# Substitutions in a minibinder against a C2 domain-containing protein

A tryptophan on a β-strand was the most distinctive residue of the site on the target, a C2 domain-containing protein from Didymodactylos carnosus. All structures and binding outcomes described here came from computation, not measurement.

Target sequence: MFCLEKCKQERKTHSIIYTMGRLTVEVLEGRHLKNEDIGGEDDAYVELWLLDDQKDKQRTKVVNNSNNPKWKETLVFDLGGKKYDYLQVAVYDKDPVGQDHIGSAKVDLKNVYGSGESIEWITLAPGAGGTAINGLIHLKMKYEN

Starting minibinder, 72 residues: QEENSKFKYYVSQGKDQSTGETFTFISLFEKEDGKWYEVLLIVIYANGEVKSSDDTRFPISEIDAEDYSSSQ

The two are predicted to dock like this:
């Protein structure tokens, strides 16, 4: 019994490192996204990543002139046999010379792994640990093993 | 037939990213000069704390406004 489970776990780990596990994230929309300047509208896009070094970072297209953008864009992450605890989210306003940060979130993936699917509105914070709300983001996530 | 409603709203639930607490939020939309605007966002936590947006009006597309409830 123990030997079989250990062998199964080792094979599973080897396979997962190679190919298995996929997180699909549909970035549906933003709601009430904060502007950095007085008045005006955002040219908003979303960055998503799982890795601490952000080498897997992906981003949406820009939705121009909206504080309630609808991206409806799907981004796919290969998990490589690992279950990350959080999806990192950062929303930016694109300027001609750069971009300004609108808000961030750390999205707990526990429910997505458990149920296979989650759809949630999440607050966006201005920085680490803040309780202020710089908008909401609507995400649909799907985990496929 | 001509629509006479000047308001729409959207009610849903969200999650606070810092605490994991669920909240209810309400978006209020107002039609002015043929265009829809989001005029209020209210967030209500289970502990009774309420947060609301300032007076900022955000344009919203006609399609988005049609996906939301009309005023009662």
């Amino acid at each position: 019994m123990f030997c079989l489970e250990k062998c199964k776990q080792e094979r599973k780990t080897h396979s997962i490192i190679y190919t298995m596990g996929r997180l699909t994230v549909e970035v549906l929309e933003g709601r009430h996204l904060k502007n950095e300047d007085i008045g005006g509208e955002d040219d908003a896009y979303v960055e998503l990543w799982l890795l601490d070094d952000q080498k897997d970072k992906q981003r949406t297209k820009v939705v121009n002139n909206s504080n309630n953008p609808k991206w409806k864009e799907t981004l796919v992450f290969d998990l490589g046999g690992k279950k990350y605890d959080y999806l990192q989210v950062a929303v930016y306003d694109k300027d001609p010379v750069g971009q300004d940060h609108i808000g961030s979130a750390k999205v707990d993936l526990k429910n997505v792994y458990g149920s296979g699917e989650s759809i949630e509105w999440i607050t966006l914070a201005p920085g680490a640990g803040g309780t202020a709300i710089n908008g909401l983001i609507h995400l649909k996530m799907k985990y496929e093993n | 037939q001509e629509e006479n409603s000047k308001f729409k709203y959207y009610v849903s639930q969200g999650k606070d990213q810092s605490t994991g607490e669920t909240f209810t939020f309400i978006s209020l939309f107002e039609k002015e000069d043929g265009k829809w605007y989001e005029v209020l966002l209210i967030v209500i936590y289970a502990n009774g704390e309420v947060k609301s947006s300032d007076d900022t009006r955000f344009p919203i597309s006609e399609i988005d406004a049609e996906d939301y409830s009309s005023s009662q």

The binder's first strand paired with the target's backbone at that tryptophan, Trp121. Other binder strands and loops faced target Arg31, His32 and Ile133, and a helix met target Lys70. Each candidate was made from, and compared with, the incumbent, the best design up to that point.

## 1. Y10R and D16P

Together, Y10R and D16P were predicted to be harmful. In the binder's first strand, Tyr10 had rested against target Arg31 and Trp121, and Asp16 had grazed target Thr123. The candidate could not be placed reliably, so its contacts were unknown. Charge repulsion from arginine or strand distortion by proline could have been responsible.

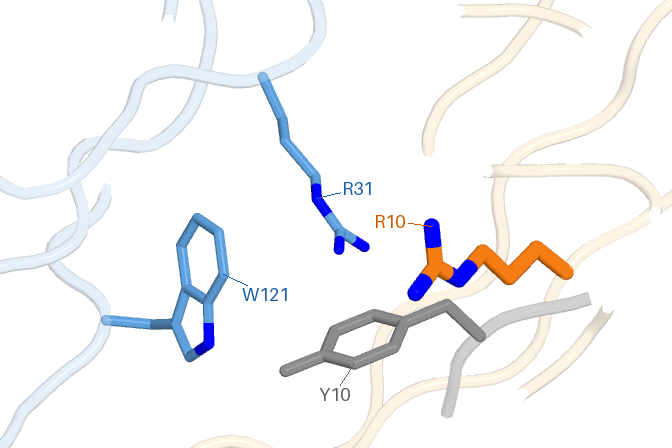
Y10R beside target Arg31 and Trp121, with the old side chain gray, the new one orange and target residues blue. In every panel, a dashed line is a polar contact in that particular model; the discussion ignores those that don't recur across predictions.

## 2. Y10F and F58I

The pair Y10F and F58I was predicted to be harmless, ranking about level with the incumbent. Binder Phe10 only brushed target Arg31 and lost the tyrosine's packing with Trp121. In a binder loop, Ile58 lay against target His32 and Asn67 as phenylalanine had, suggesting that a branched hydrophobic side chain could also serve there. The starting design remained the incumbent.

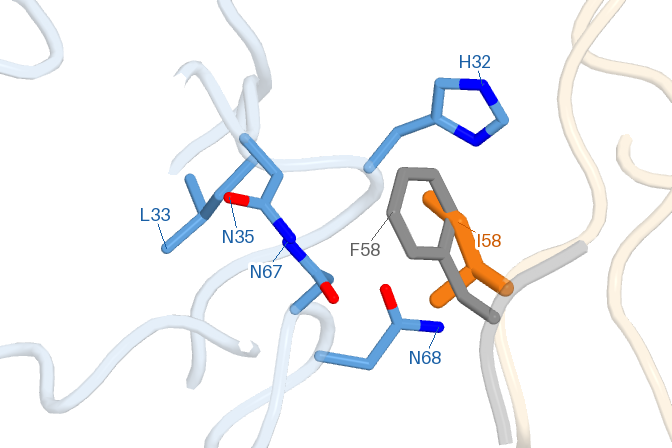
F58I with target His32, Leu33, Asn35, Asn67 and Asn68.

## 3. V43L and S53V

Predicted affinity was far higher with V43L and S53V. In the binder's third strand, Val43 had packed against target Ile133, whereas Leu43 only skimmed it and Thr123. Binder loop residue 53 moved from target His32 to Ile133, a plausible partner for nonpolar valine. Binder Glu38 gained a salt bridge to target Arg31, although hydrogen bonds to target Asn68 and the Thr131 backbone were lost. Neither substitution could be credited alone, and both were carried forward.

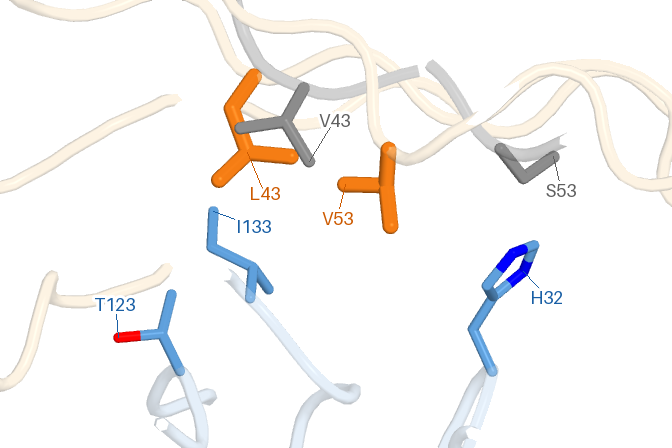
S53V and V43L with target His32, Thr123 and Ile133.

## 4. L41R and F58N

The candidate carrying L41R and F58N ranked far worse. Arg41, in the binder's third strand, still leaned on target His32 as leucine had. Binder Asn58 made only marginal contact with His32 and gave up the phenylalanine's packing with target Asn67. The salt bridge from binder Lys15 to target Glu120 also disappeared. Replacing hydrophobic side chains with polar ones probably left the His32 region less well covered.

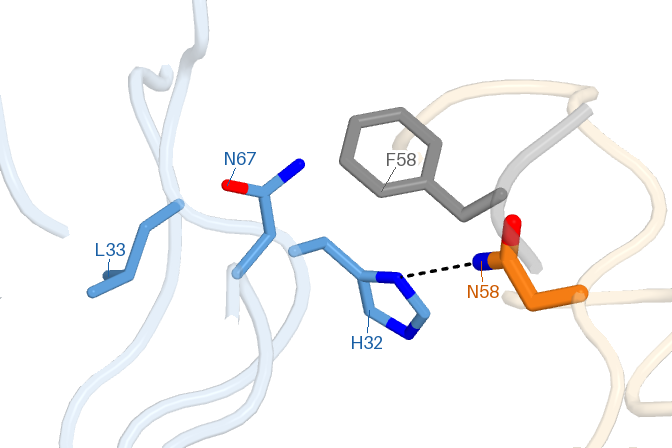
F58N with target His32, Leu33 and Asn67.

## 5. Y10R and D64Q

Combining Y10R with D64Q was predicted to be very harmful. Binder Tyr10, which hydrogen-bonded to target Trp121 in the incumbent, became a positive charge close to target Arg31. In the binder's helix, neutral Gln64 still touched target Lys70 but could not keep the aspartate's salt bridge. Both changes looked electrostatically unfavorable, though their shares could not be separated.

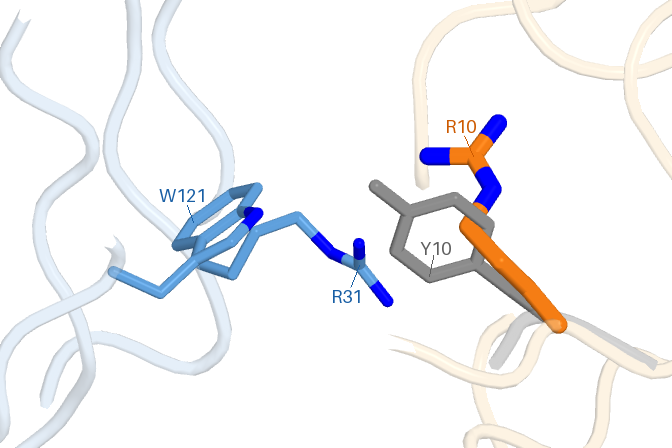
Y10R with target Arg31 and Trp121.

## 6. Q13F and V53H

With Q13F and V53H, predicted affinity was lower. Gln13, in the binder's first strand, had scarcely reached target Trp121. Phe13 formed a backbone hydrogen bond with it, a contact that needs no aromatic ring. Binder His53 settled against target His32 and abandoned the valine's contact with Ile133. That loss, along with the loss of the salt bridge between binder Lys15 and target Glu120, may have outweighed the gains.

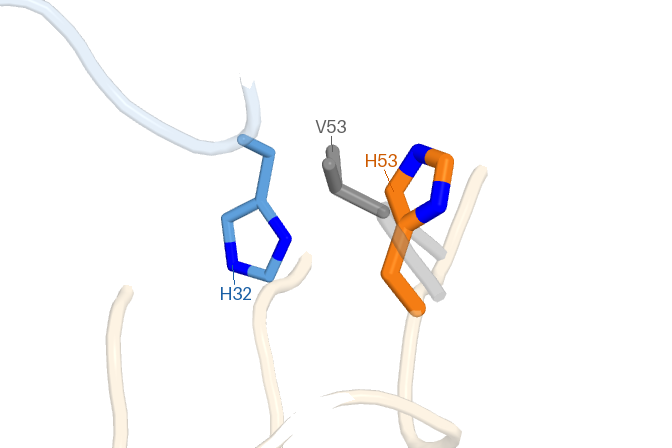
V53H near target His32, with the old binder laid onto the new pose.

## 7. Y10E

On its own, Y10E ranked far worse. Binder Glu10 formed a salt bridge with target Arg31 in place of the tyrosine's hydrogen bond to Trp121. Complementary charge was therefore not enough. Since both candidates with arginine here had also ranked worse, the likeliest reading was that the position favored an uncharged aromatic ring over either charge.

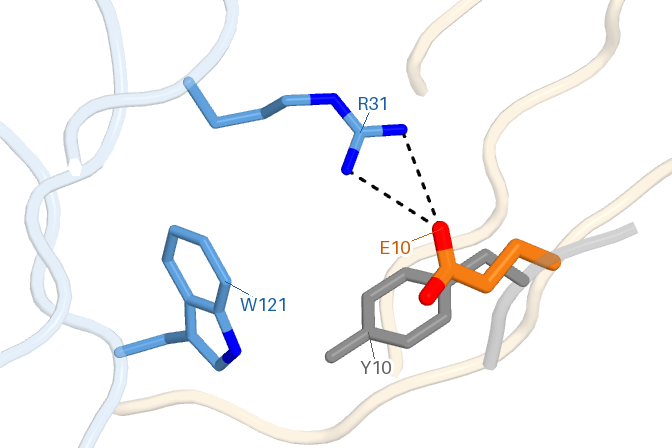
Y10E with target Arg31 and Trp121.

## 8. D16Q

The single substitution D16Q gave a much lower predicted affinity. Binder Gln16 lay more fully against target Thr123 than aspartate had, but neighboring binder Gln17 lost its packing with that threonine. Binder Tyr68 also lost a hydrogen bond to target Glu29. The longer side chain may have displaced its neighbor, although these modest changes did not explain so large an effect.

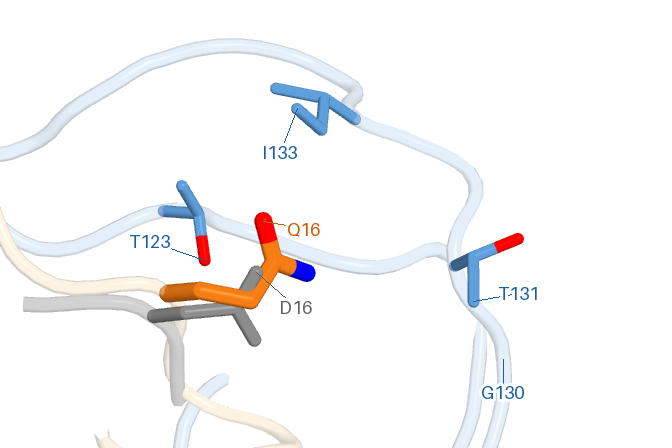
D16Q with target Thr123, Gly130, Thr131 and Ile133.

## 9. Y10F and E38D

Y10F together with E38D was predicted to be helpful. Binder Phe10 exchanged the tyrosine's hydrogen bond to target Trp121 for packing against it. In the binder's third strand, Asp38 gave up the glutamate's salt bridge to target Arg31, kept a hydrogen bond to His32, packed against that ring and added a hydrogen bond to Asn68. Binder Phe23 and Leu41 also gained contact with target Leu136. The shorter acid may have fitted better, but its effect was not isolated. This candidate became the incumbent.

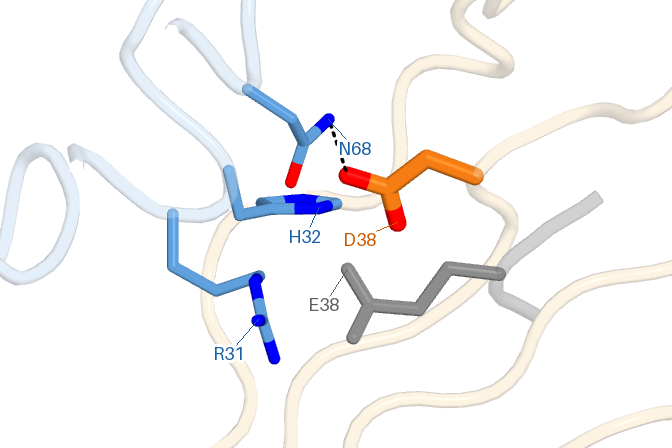
E38D with target Arg31, His32 and Asn68.

## 10. L43S and P59Y

A candidate with L43S and P59Y ranked worse. Binder Ser43 lost even the leucine's light contact with target Thr123 and Ile133. In the binder loop, Tyr59 skimmed target Glu41 as proline had, and only grazed Asn68. A new salt bridge from binder Asp38 to target Arg31 did not compensate. The loss of either hydrophobic bulk or loop rigidity might have accounted for the result.

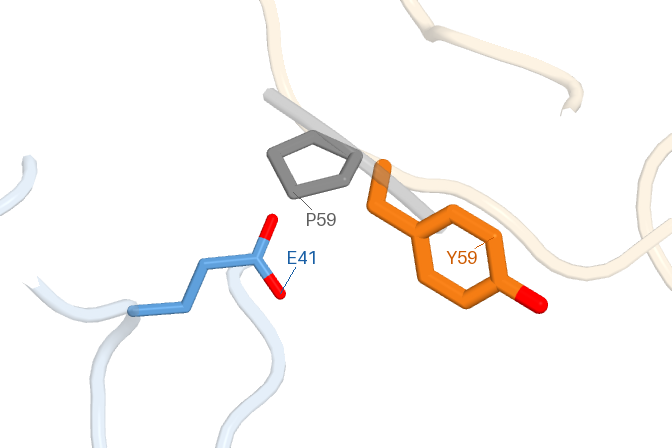
P59Y with target Glu41.

## 11. S12G and D38E

Predicted affinity fell with S12G and the reversion D38E. Ser12, in the binder's first strand, had lightly touched target Trp121, while glycine made no consistent contact. Binder Glu38 retained its interactions with target His32 but lost the hydrogen bond to Asn68, and binder Ser27 lost its own to target Arg31. This was consistent with a preference for aspartate, although glycine may also have destabilized the strand.

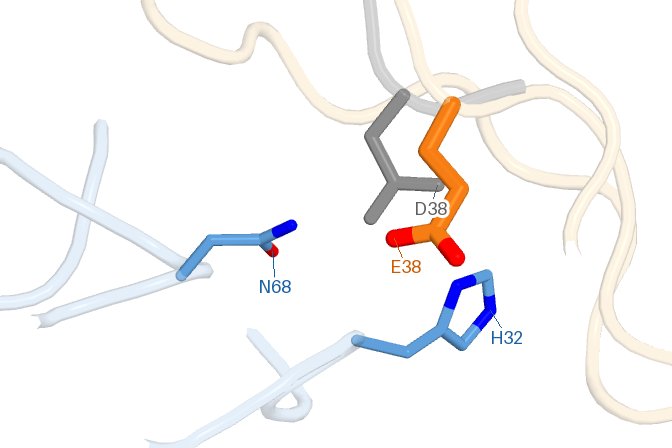
D38E with target His32 and Asn68.

## 12. Q17R and F58D

Q17R and F58D were jointly predicted to be harmful. In a binder loop, Arg17 kept the glutamine's contact with target Ala105 and its backbone hydrogen bond to Thr123, but traded packing with Thr123 for Val107 and Ile122. Binder Asp58 hydrogen-bonded to target Asn67, yet lost the phenylalanine's contacts with His32 and Asn35 and brought a negative charge near target Glu41. That repulsion may have contributed, as may the loss of salt bridges from binder Lys15 and Asp67 to target Glu120 and Lys70, respectively.

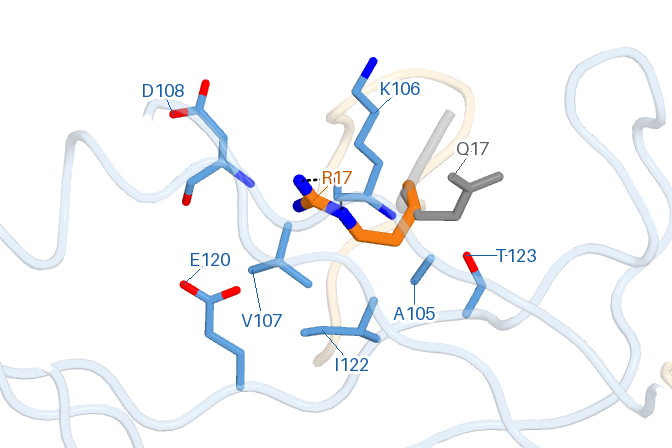
Q17R with target Ala105, Lys106, Val107, Asp108, Glu120, Ile122 and Thr123.

## 13. S61P

The candidate with S61P alone ranked better. Neither serine nor proline at this binder loop position made lasting contact with the target. Packing was nevertheless gained elsewhere, by binder Ser27, Asp38 and Asp64 against target Arg31, Asn68 and Lys70, respectively. Proline restricts the backbone, so it may have held the loop before the helix in a favorable shape. The substitution was carried forward.

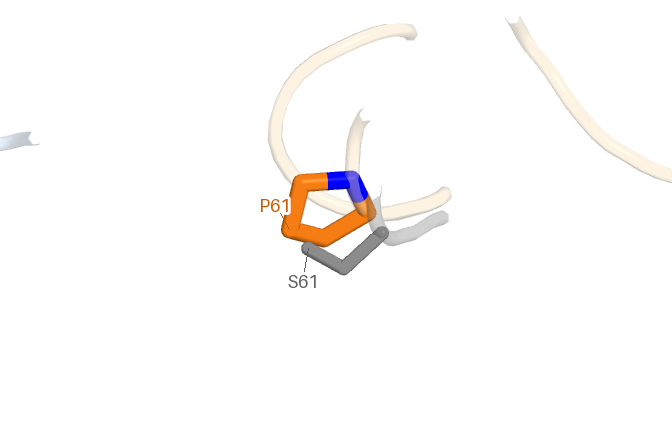
S61P, with no target residue close enough to be drawn.

## 14. K15L and F25H

Predicted affinity was far lower after K15L and F25H. In the binder's first strand, Leu15 preserved the backbone hydrogen bonds to target Trp121 and Thr123 but lost the lysine's salt bridge to Glu120. In the second strand, His25 still lay against target Trp121 and Leu136, placing a more polar ring on a hydrophobic patch. Either change could have been costly, and packing with target Asn68 and Lys70 also diminished.

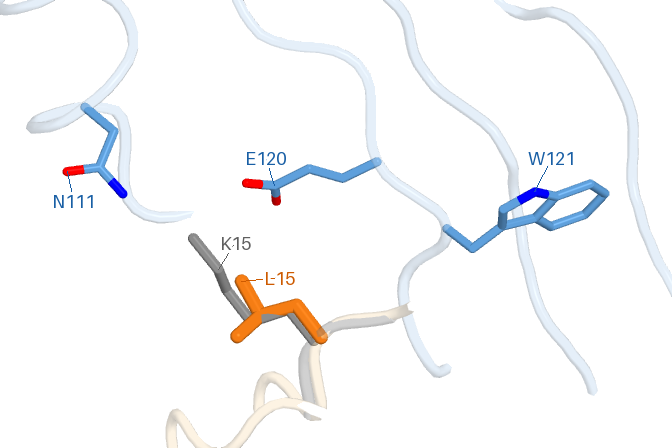
K15L with target Asn111, Glu120 and Trp121.

## 15. F23I and F29Y

The combination of F23I and F29Y ranked worse. In the binder's second strand, Phe23 had covered target Thr123 and Leu136, whereas the smaller Ile23 only brushed Thr123. Binder Phe29 had grazed target Arg31, and Tyr29 instead rested against His32. Binder Ser27 lost its contacts with Arg31, and binder Asp38 lost its hydrogen bond to His32. Both reduced packing and a disturbed polar network were plausible causes.

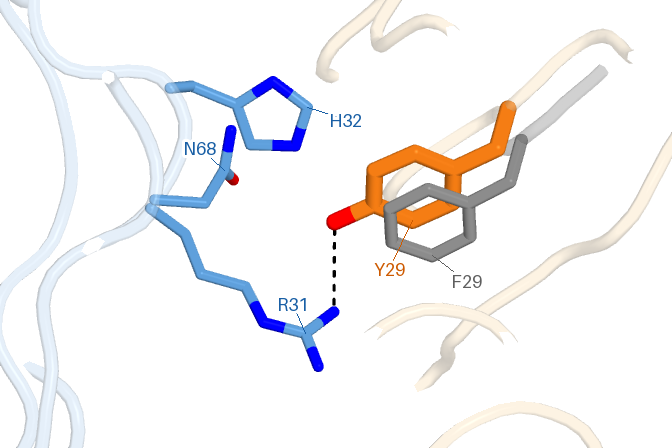
F29Y with target Arg31, His32 and Asn68.

## 16. F29Y and T56S

Pairing F29Y with T56S was predicted to be harmful. Binder Tyr29 replaced the phenylalanine's faint contact with target Arg31 by a hydrogen bond to Asn68, while binder Asp38 lost its packing with that asparagine. Binder loop residue Ser56 lost the threonine's slight contact with target His32. Binder Ser27 again parted from Arg31, suggesting that the added hydroxyl at position 29 unsettled its neighbors, although F29Y was never tested alone.

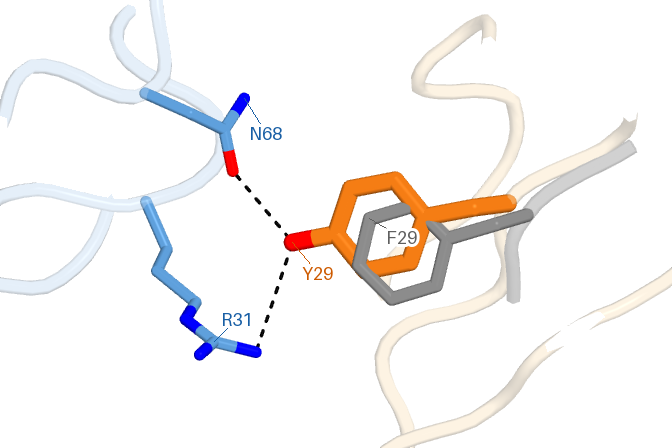
F29Y with target Arg31 and Asn68.

## The final design and what the target favored

Candidate 13 was the best overall, carrying Y10F, E38D, V43L, S53V and S61P. It ranked far better than the starting design, and its interface was predicted with confidence.

Final sequence: QEENSKFKYFVSQGKDQSTGETFTFISLFEKEDGKWYDVLLILIYANGEVKSVDDTRFPIPEIDAEDYSSSQ

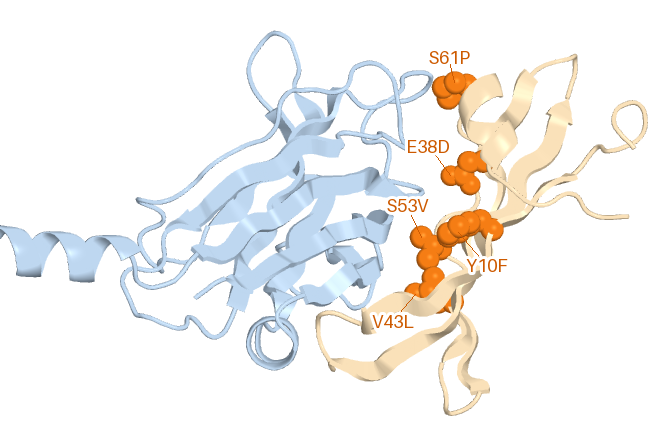
The whole final complex, with the target pale blue, the binder pale orange and side chains that differ from the start as orange spheres.

Because most substitutions came in pairs, the preferences at individual positions were largely inferences. Around target Trp121, Thr123 and Leu136, the predictions favored aromatic side chains at binder positions 10, 23 and 25. They also favored Lys15 for backbone pairing and a salt bridge to target Glu120, followed by Asp16 and Gln17 near target Thr123.

Around target His32 and Ile133, they favored hydrophobic binder residues: Leu41, Val53, and phenylalanine or possibly isoleucine at position 58. The preferred polar contacts joined binder Ser27 to target Arg31, binder Asp38 to target His32 and Asn68, and binder Asp64 and Asp67 to target Lys70. Binder Pro61 was favored without touching the target.

The predictions argued against either charge at binder position 10, glutamine at 16, tyrosine at 29, and polar replacements at 25, 41 and 58. A new salt bridge or hydrogen bond was no guarantee of higher predicted affinity, especially when it displaced existing contacts.